User: The target is the ribosomal silencing factor RsfS.

Target sequence: MEKKVKMIVDAILEKKGLNTVVIDLTEISPFTDYFIITTGISSVQTNAIKENIYRKLKKTYKNVNIEGENAGVWILMDYGDVVVHIFQQEERERYSLESLWADGKVTYIGDEDVS

Starting nanobody, numbered sequentially along its chain: QVQLQESGGGLVQAGGSLRLSCAASGRTFDLLSMGWYRQAPGKEREFVATISFLGSTKYADSVKGRFTISRDNAKNTVYLQMNSLKPEDTAVYYCAASRHFITASRLGGEEYWDYWGQGTQVTVSS

Here is the predicted structure of the unmutated complex.
């Protein structure tokens, strides 16, 4: 699990995903162990992030279900035990998933150390 | 908490059409995946259709092409349009909602649904 989450986070950062958050749900959810939430500035970038995650994981983790690619405003990558949420900023602020799942263990992975 | 209320059930002739509605109250409807299940007397409850919070749909093979699930987030309502009805479609139809962010392809299992309505009877006569 730690390796899978790290691979996903690295793929996100490689495509300059912003405000990346990992929510550990292992103590509160029977269906999903982690949410990974990140932001792209456009549908082109959200899809680039999605494609990079898919490409990096497909040799090891082949079972994924993807929704929201066409609009590119909120893309969901459902690996079962890990669910990746790739938002544009406005949609992310509208729903504030971190707040809805605040009972989980939240880890912030920012992009501030690249400046 | 989410509360679900089905409506639109009734008696209809074979070949006819019926539209079920499920109004949701409580938490933000936009984040809920919605589904329809049905149970005939003496049978296990079975999956009919689901629509994810992102709008993707999935149907049981037995209803594909005849039933359409849709949602209106402004009205906090999910619909099941049932066309070309058969006596075999006679059942109590239940609305269900899930707050788990799972794709439509996985939502066929009953374990994913957190909230259930009371059901509405659909009877299709020959």
């Amino acid at each position: 699990m730690e390796k899978k989450v790290k691979m996903i986070v690295d793929a996100i950062l490689e495509k300059k995903g912003l405000n990346t958050v990992v929510i550990d749900l292992t103590e509160i959810s029977p269906f999903t162990d982690y949410f990974i939430i990140t932001t792209g500035i456009s549908s082109v970038q959200t899809n680039a992030i999605k494609e990079n995650i898919y490409r990096k994981l497909k040799k090891t983790y082949k079972n994924v279900n993807i929704e929201g690619e066409n609009a590119g405003v909120w893309i969901l990558m459902d690996y079962g035990d890990v669910v990746v949420h790739i938002f544009q900023q406005e949609e992310r602020e509208r729903y504030s998933l971190e707040s809805l799942w605040a009972d989980g263990k939240v880890t912030y992975i920012g992009d501030e150390d690249v400046s | 908490q989410v509360q679900l209320q089905e409506s639109g059930g009734g008696l209809v002739q074979a070949g006819g059409s019926l539209r079920l509605s499920c109004a949701a109250s409580g938490r933000t409807f936009d984040l809920l995946s919605m589904g329809w299940y049905r149970q005939a007397p003496g049978k296990e409850r079975e999956f009919v259709a689901t629509i994810s919070f992102l709008g993707s749909t999935k149907y049981a093979d037995s209803v594909k092409g005849r039933f359409t699930i849709s949602r209106d987030n402004a009205k906090n309502t999910v619909y099941l349009q049932m066309n070309s009805l058969k006596p075999e479609d006679t059942a109590v139809y239940y609305c269900a909602a899930s707050r788990h962010f799972i794709t439509a392809s996985r939502l066929g299992g009953e374990e994913y649904w957190d909230y259930w309505g009371q059901g509405t009877q659909v009877t299709v006569s020959s």

Model: All structures and binding effects here are model predictions, so experiments might show otherwise.

User: Binder Phe101, in CDR3, rests against target Phe35, His85 and Leu97. Does the nanobody bind better with F101L?

Model: Yes, predicted binding is better, and this variant becomes the current lead. Leu101 keeps those partners, while binder Thr103 reaches target Leu76 and binder Arg106 gains hydrogen bonds to the target backbone at Phe31 and Gly80. The smaller hydrophobic side chain may let the loop settle closer.

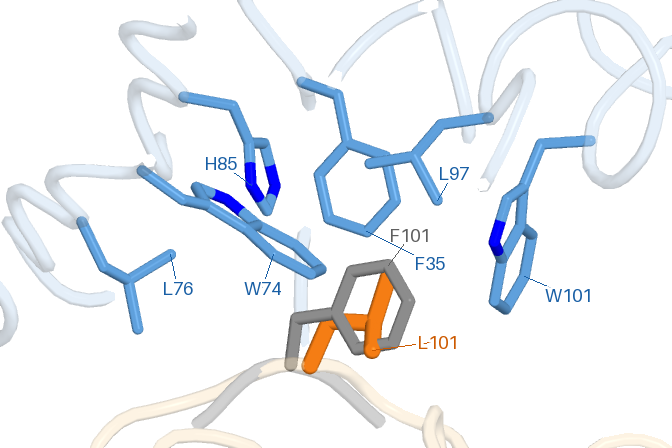
F101L near target Phe35, His85 and Leu97, with the old side chain gray, the new orange and target residues blue. In every panel, a dashed line is a polar contact in that particular model; the discussion ignores those that don't recur across predictions.

User: Binder Asp30, in CDR1, touches target Tyr95. Does the D30E variant hold on more tightly?

Model: Seemingly not; its modelled grip stays similar, so the lead stands. Glu30 also touches Tyr95, and its extra length apparently adds little.

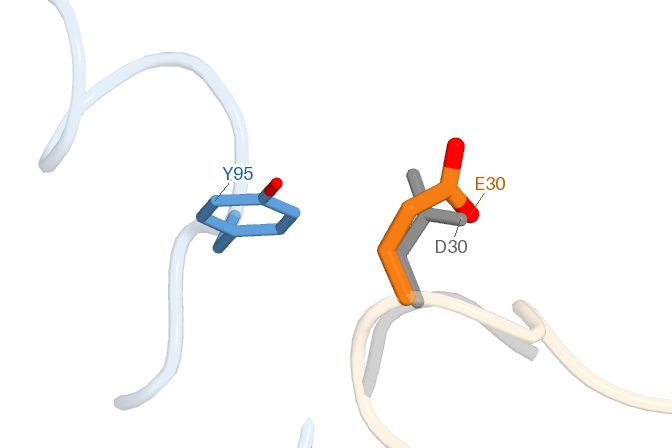
D30E beside target Tyr95.

User: Binder Leu31, in CDR1, lies against target Trp74 and Tyr95. Would you keep L31N or drop it?

Model: Drop it; predicted binding suffers greatly. No reliable bound arrangement emerges, but a polar amide probably suits these aromatic rings poorly.

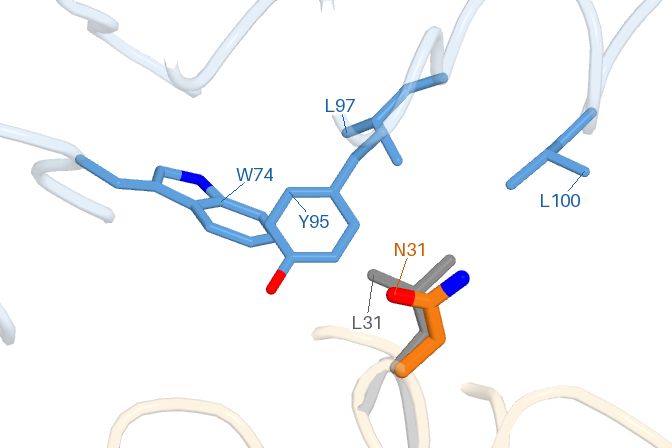
L31N overlaid on the lead's pose, near target Trp74 and Tyr95.

User: Binder Leu101 meets target Phe35, His85 and Leu97. Can L101G be regarded as beneficial?

Model: No, it is predicted to be highly detrimental. The nanobody cannot be placed with confidence. Glycine presumably leaves a hydrophobic gap and makes the loop floppier.

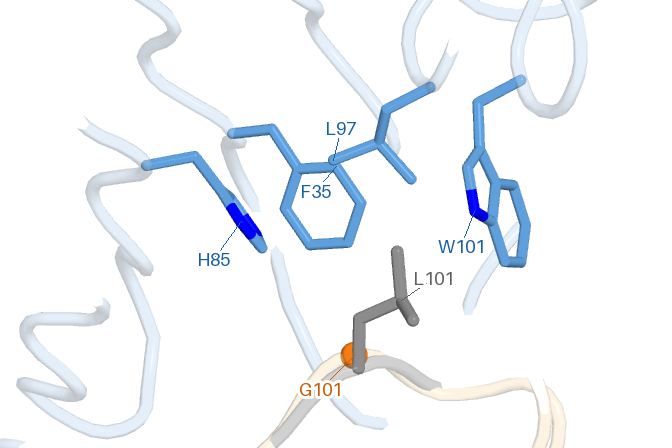
L101G near target Phe35, His85 and Leu97.

User: Binder Arg106, in CDR3, forms a salt bridge with target Asp78, besides its bonds to the target backbone. Is R106Y deleterious to binding?

Model: Yes, the model finds it deleterious. Tyr106 still touches target Asp78 and Gly80 and hydrogen-bonds to target Asn65, but that apparently cannot repay the lost salt bridge and backbone bonds.

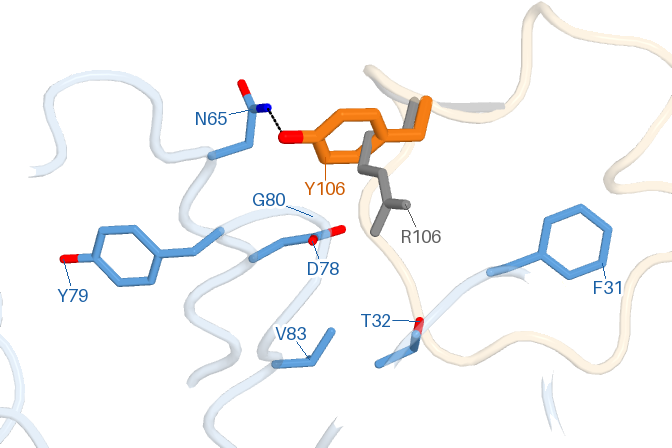
R106Y near target Asn65, Asp78 and Gly80.

User: Binder His100, in CDR3, touches target Phe31, while binder Leu31 and Leu101 cover their aromatic patches. Is binding better with L31D + H100L + L101Y?

Model: No, it is computed to be far worse, with no dependable pose. A charge facing target Trp74 and Tyr95 is a plausible cause, though no replacement is isolated here.

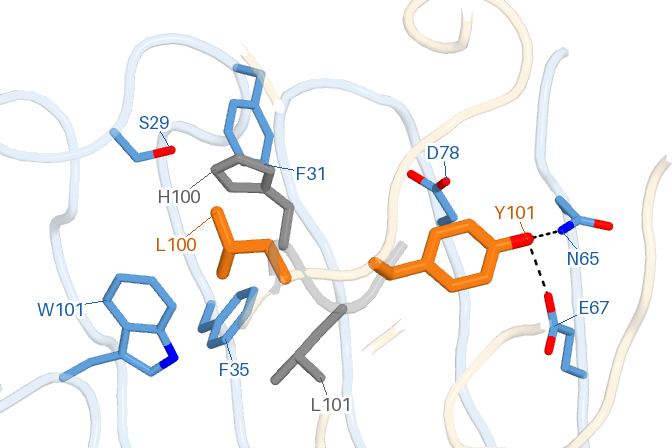
L101Y and H100L near target Phe31 and Phe35.

User: Binder Leu54, in CDR2, contacts target Glu67, Trp74 and Leu76. Does the L54V variant hold on more tightly?

Model: Seemingly not; its predicted grip loosens sharply, and its placement is uncertain. Valine is also hydrophobic but may be too short to span this surface.

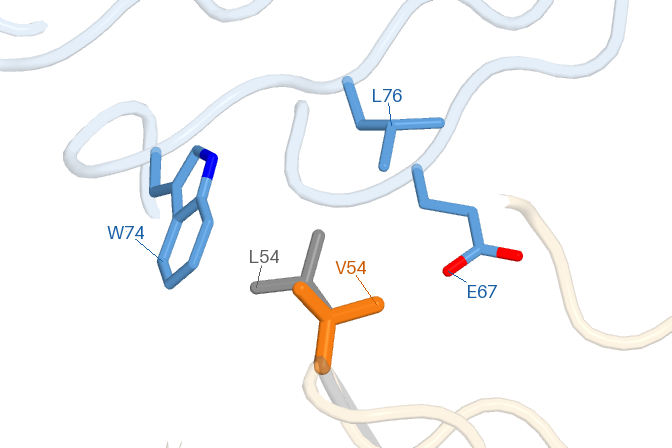
L54V near target Glu67, Trp74 and Leu76.

User: Binder Thr103, in CDR3, nestles among target Asn65, Glu67, Leu76 and Asp78, hydrogen-bonding to Asp78 through side chain and backbone. Would you keep T103K?

Model: Drop it; expected binding suffers badly. The model finds no convincing complex. Despite the nearby acids, lysine is probably too long for this snug site.

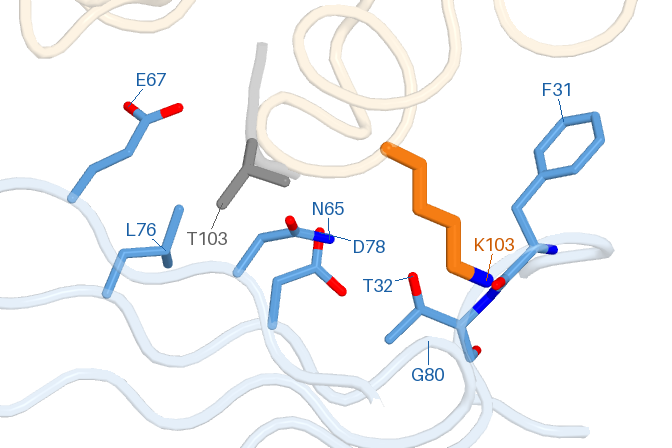
T103K overlaid on the lead's pose, near target Asn65, Glu67 and Asp78.

User: Binder Ser56, in CDR2, hydrogen-bonds to target Glu67, which binder Leu54 and Thr103 also touch. Can L54E + S56N + T103S be considered beneficial?

Model: No, it is strongly detrimental in the predictions. Glu54 loses target Trp74 and Leu76 and puts a negative charge beside Glu67. Asn56 only grazes Glu67, binder Ser52 loses its bond to it, and Ser103 bonds to target Asp78 only through backbone. Charge repulsion and lost packing seem likely causes, but the replacements' effects are entangled.

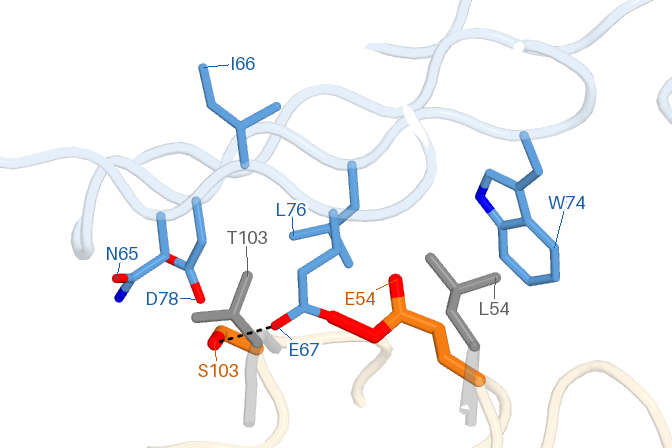
T103S and L54E near target Glu67, Trp74 and Asp78.

User: Binder Asp30 touches target Tyr95. In CDR3, Arg99 just brushes target Trp101 and Ser105 hydrogen-bonds to target Asn65. Is D30E + R99A + S105Q deleterious?

Model: No; it is predicted to be advantageous and becomes the current lead. Glu30 and Ala99 have the same neighbours as before, and Gln105 leans on Asn65 without the hydrogen bond. These contacts do not explain the gain. D30E alone is neutral, which hints at the other replacements or the combination.

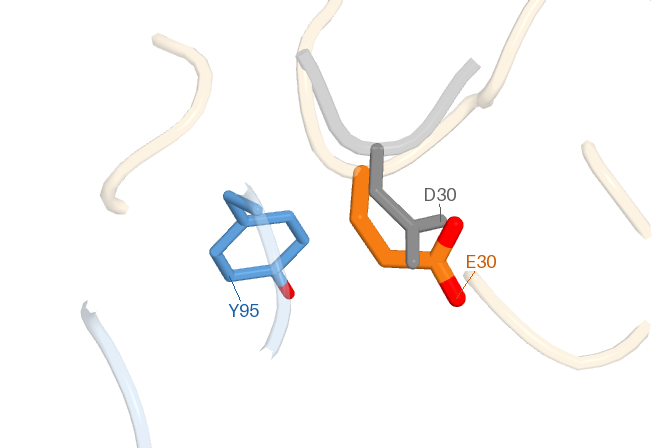
D30E beside target Tyr95.

User: Binder Leu31 still meets target Trp74 and Tyr95. Does the nanobody bind better with L31V?

Model: No, modelled binding is worse. Val31 keeps Tyr95 but loses Trp74, suggesting that reach matters as well as hydrophobicity.

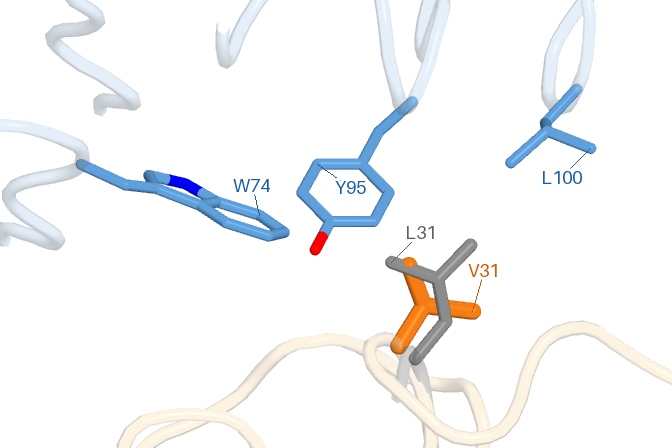
L31V near target Trp74 and Tyr95.

User: Binder Leu54 still spans target Glu67, Trp74 and Leu76. Does L54V tighten this lead's hold?

Model: Seemingly not; the computed grip again loosens greatly. Val54 touches only Glu67, supporting the idea that valine cannot reach the hydrophobic patch.

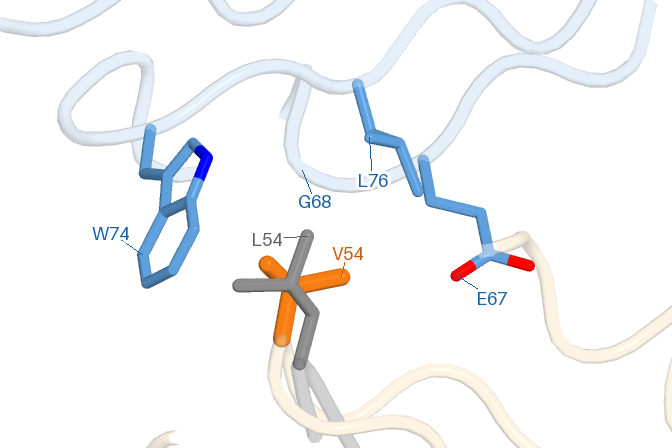
L54V near target Glu67, Trp74 and Leu76.

User: Binder Thr103 bonds to target Asp78 and touches target Asn65, Glu67 and Leu76. Would you keep or drop T103S alone?

Model: Keep it; predicted binding improves, making this the current lead. Ser103 retains the Asp78 bonds and adds one to Asn65, although it leaves Glu67, and both it and binder Leu54 lose Leu76. Without the methyl group, the hydroxyl may orient more favorably. Its earlier combination thus probably suffers from the accompanying replacements.

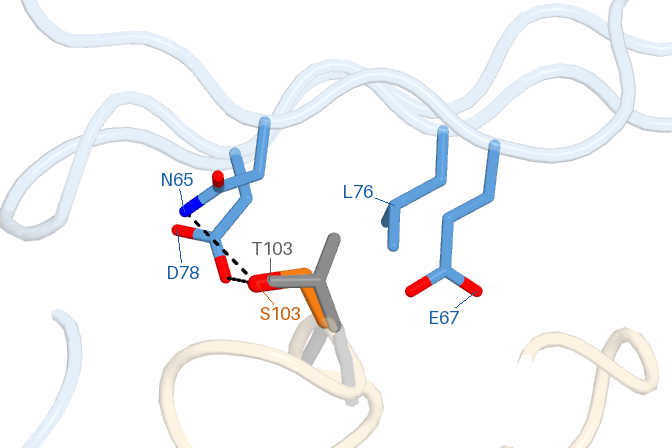
T103S near target Asn65 and Asp78.

User: Binder Ser56 hydrogen-bonds to target Glu67. Can S56G be regarded as beneficial for engaging the target?

Model: No, it is inconsequential in the model, so Ser56 stays. Gly56 scarcely reaches Glu67, while binder Leu54 regains target Leu76. The bond may be dispensable, or the recovered packing may offset its loss.

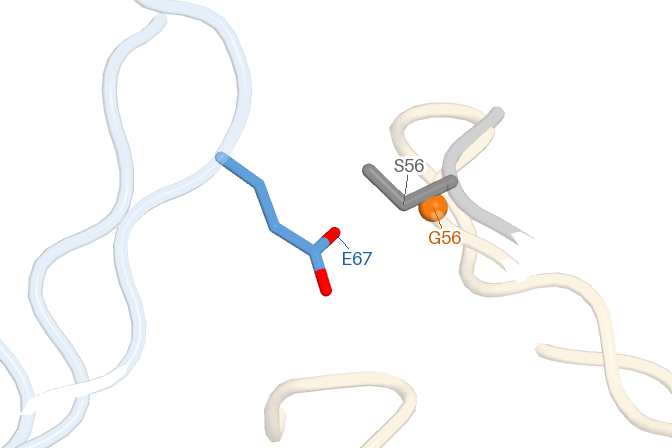
S56G beside target Glu67.

User: Binder Ser52, in CDR2, also hydrogen-bonds to target Glu67. Is S52N deleterious?

Model: Yes, predicted binding weakens. Asn52 keeps the bond and binder Leu54 regains target Leu76, but binder Leu101 loses target His85. The larger side chain may shift how the nanobody sits.

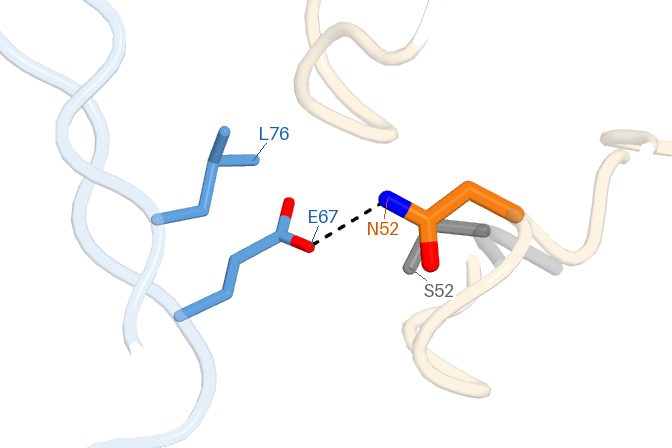
S52N near target Glu67 and Leu76.

User: Binder Ala104, in CDR3, makes a backbone hydrogen bond to target Glu67. Is binding better with A104R?

Model: No, it is predicted to be far worse. Arg104 keeps that bond, so the contacts offer no explanation. Perhaps the loop accommodates its bulk poorly.

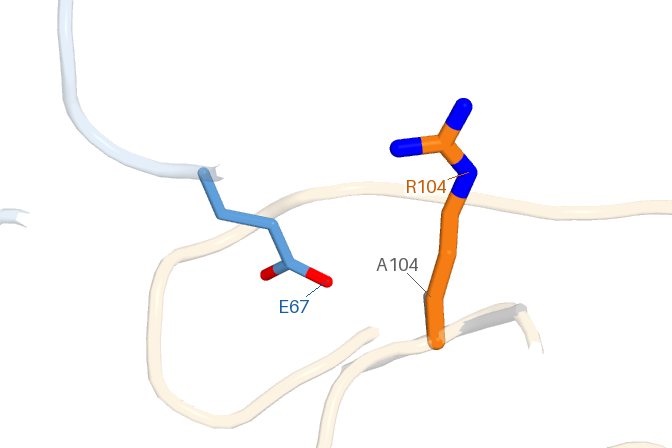
A104R beside target Glu67.

User: Which design comes out best overall?

Model: The one carrying D30E + R99A + F101L + T103S + S105Q. Its interface is confidently modelled, and its predicted binding is far better than the starting nanobody's.

Its sequence: QVQLQESGGGLVQAGGSLRLSCAASGRTFELLSMGWYRQAPGKEREFVATISFLGSTKYADSVKGRFTISRDNAKNTVYLQMNSLKPEDTAVYYCAASAHLISAQRLGGEEYWDYWGQGTQVTVSS

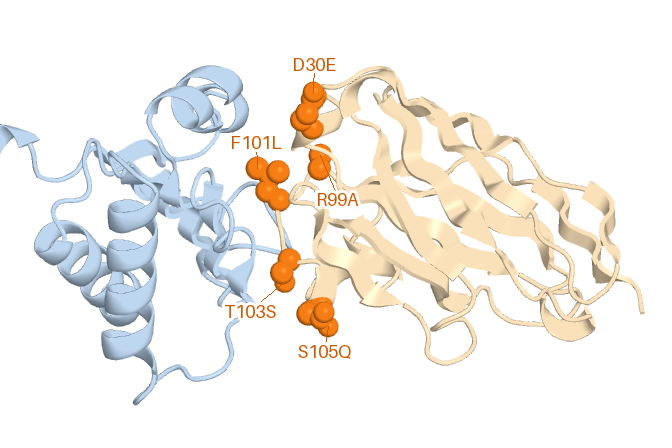
The final complex, with the target pale blue, the binder pale orange and side chains that differ from the start as orange spheres.

User: What does this target want from a binder?

Model: The predictions favor hydrophobic side chains of well-matched length: binder Leu31 against target Trp74 and Tyr95, binder Leu54 against target Trp74, and binder Leu101 against target Phe35, His85 and Leu97.

Along the target's polar strands, they favor small hydrogen-bonding residues, with binder Ser52 facing target Glu67 and binder Ser103 facing target Asn65 and Asp78. They also favor binder Arg106, which pairs with Asp78 and bonds to the target backbone. Binder positions 30 and 56 appear more forgiving.

On the binder, the predictions argue against shorter or polar residues at 31 and 54, glycine at 101, asparagine at 52 and tyrosine at 106. An acid beside target Glu67 is probably best avoided, as are long positive side chains at binder positions 103 and 104, even with acidic partners nearby.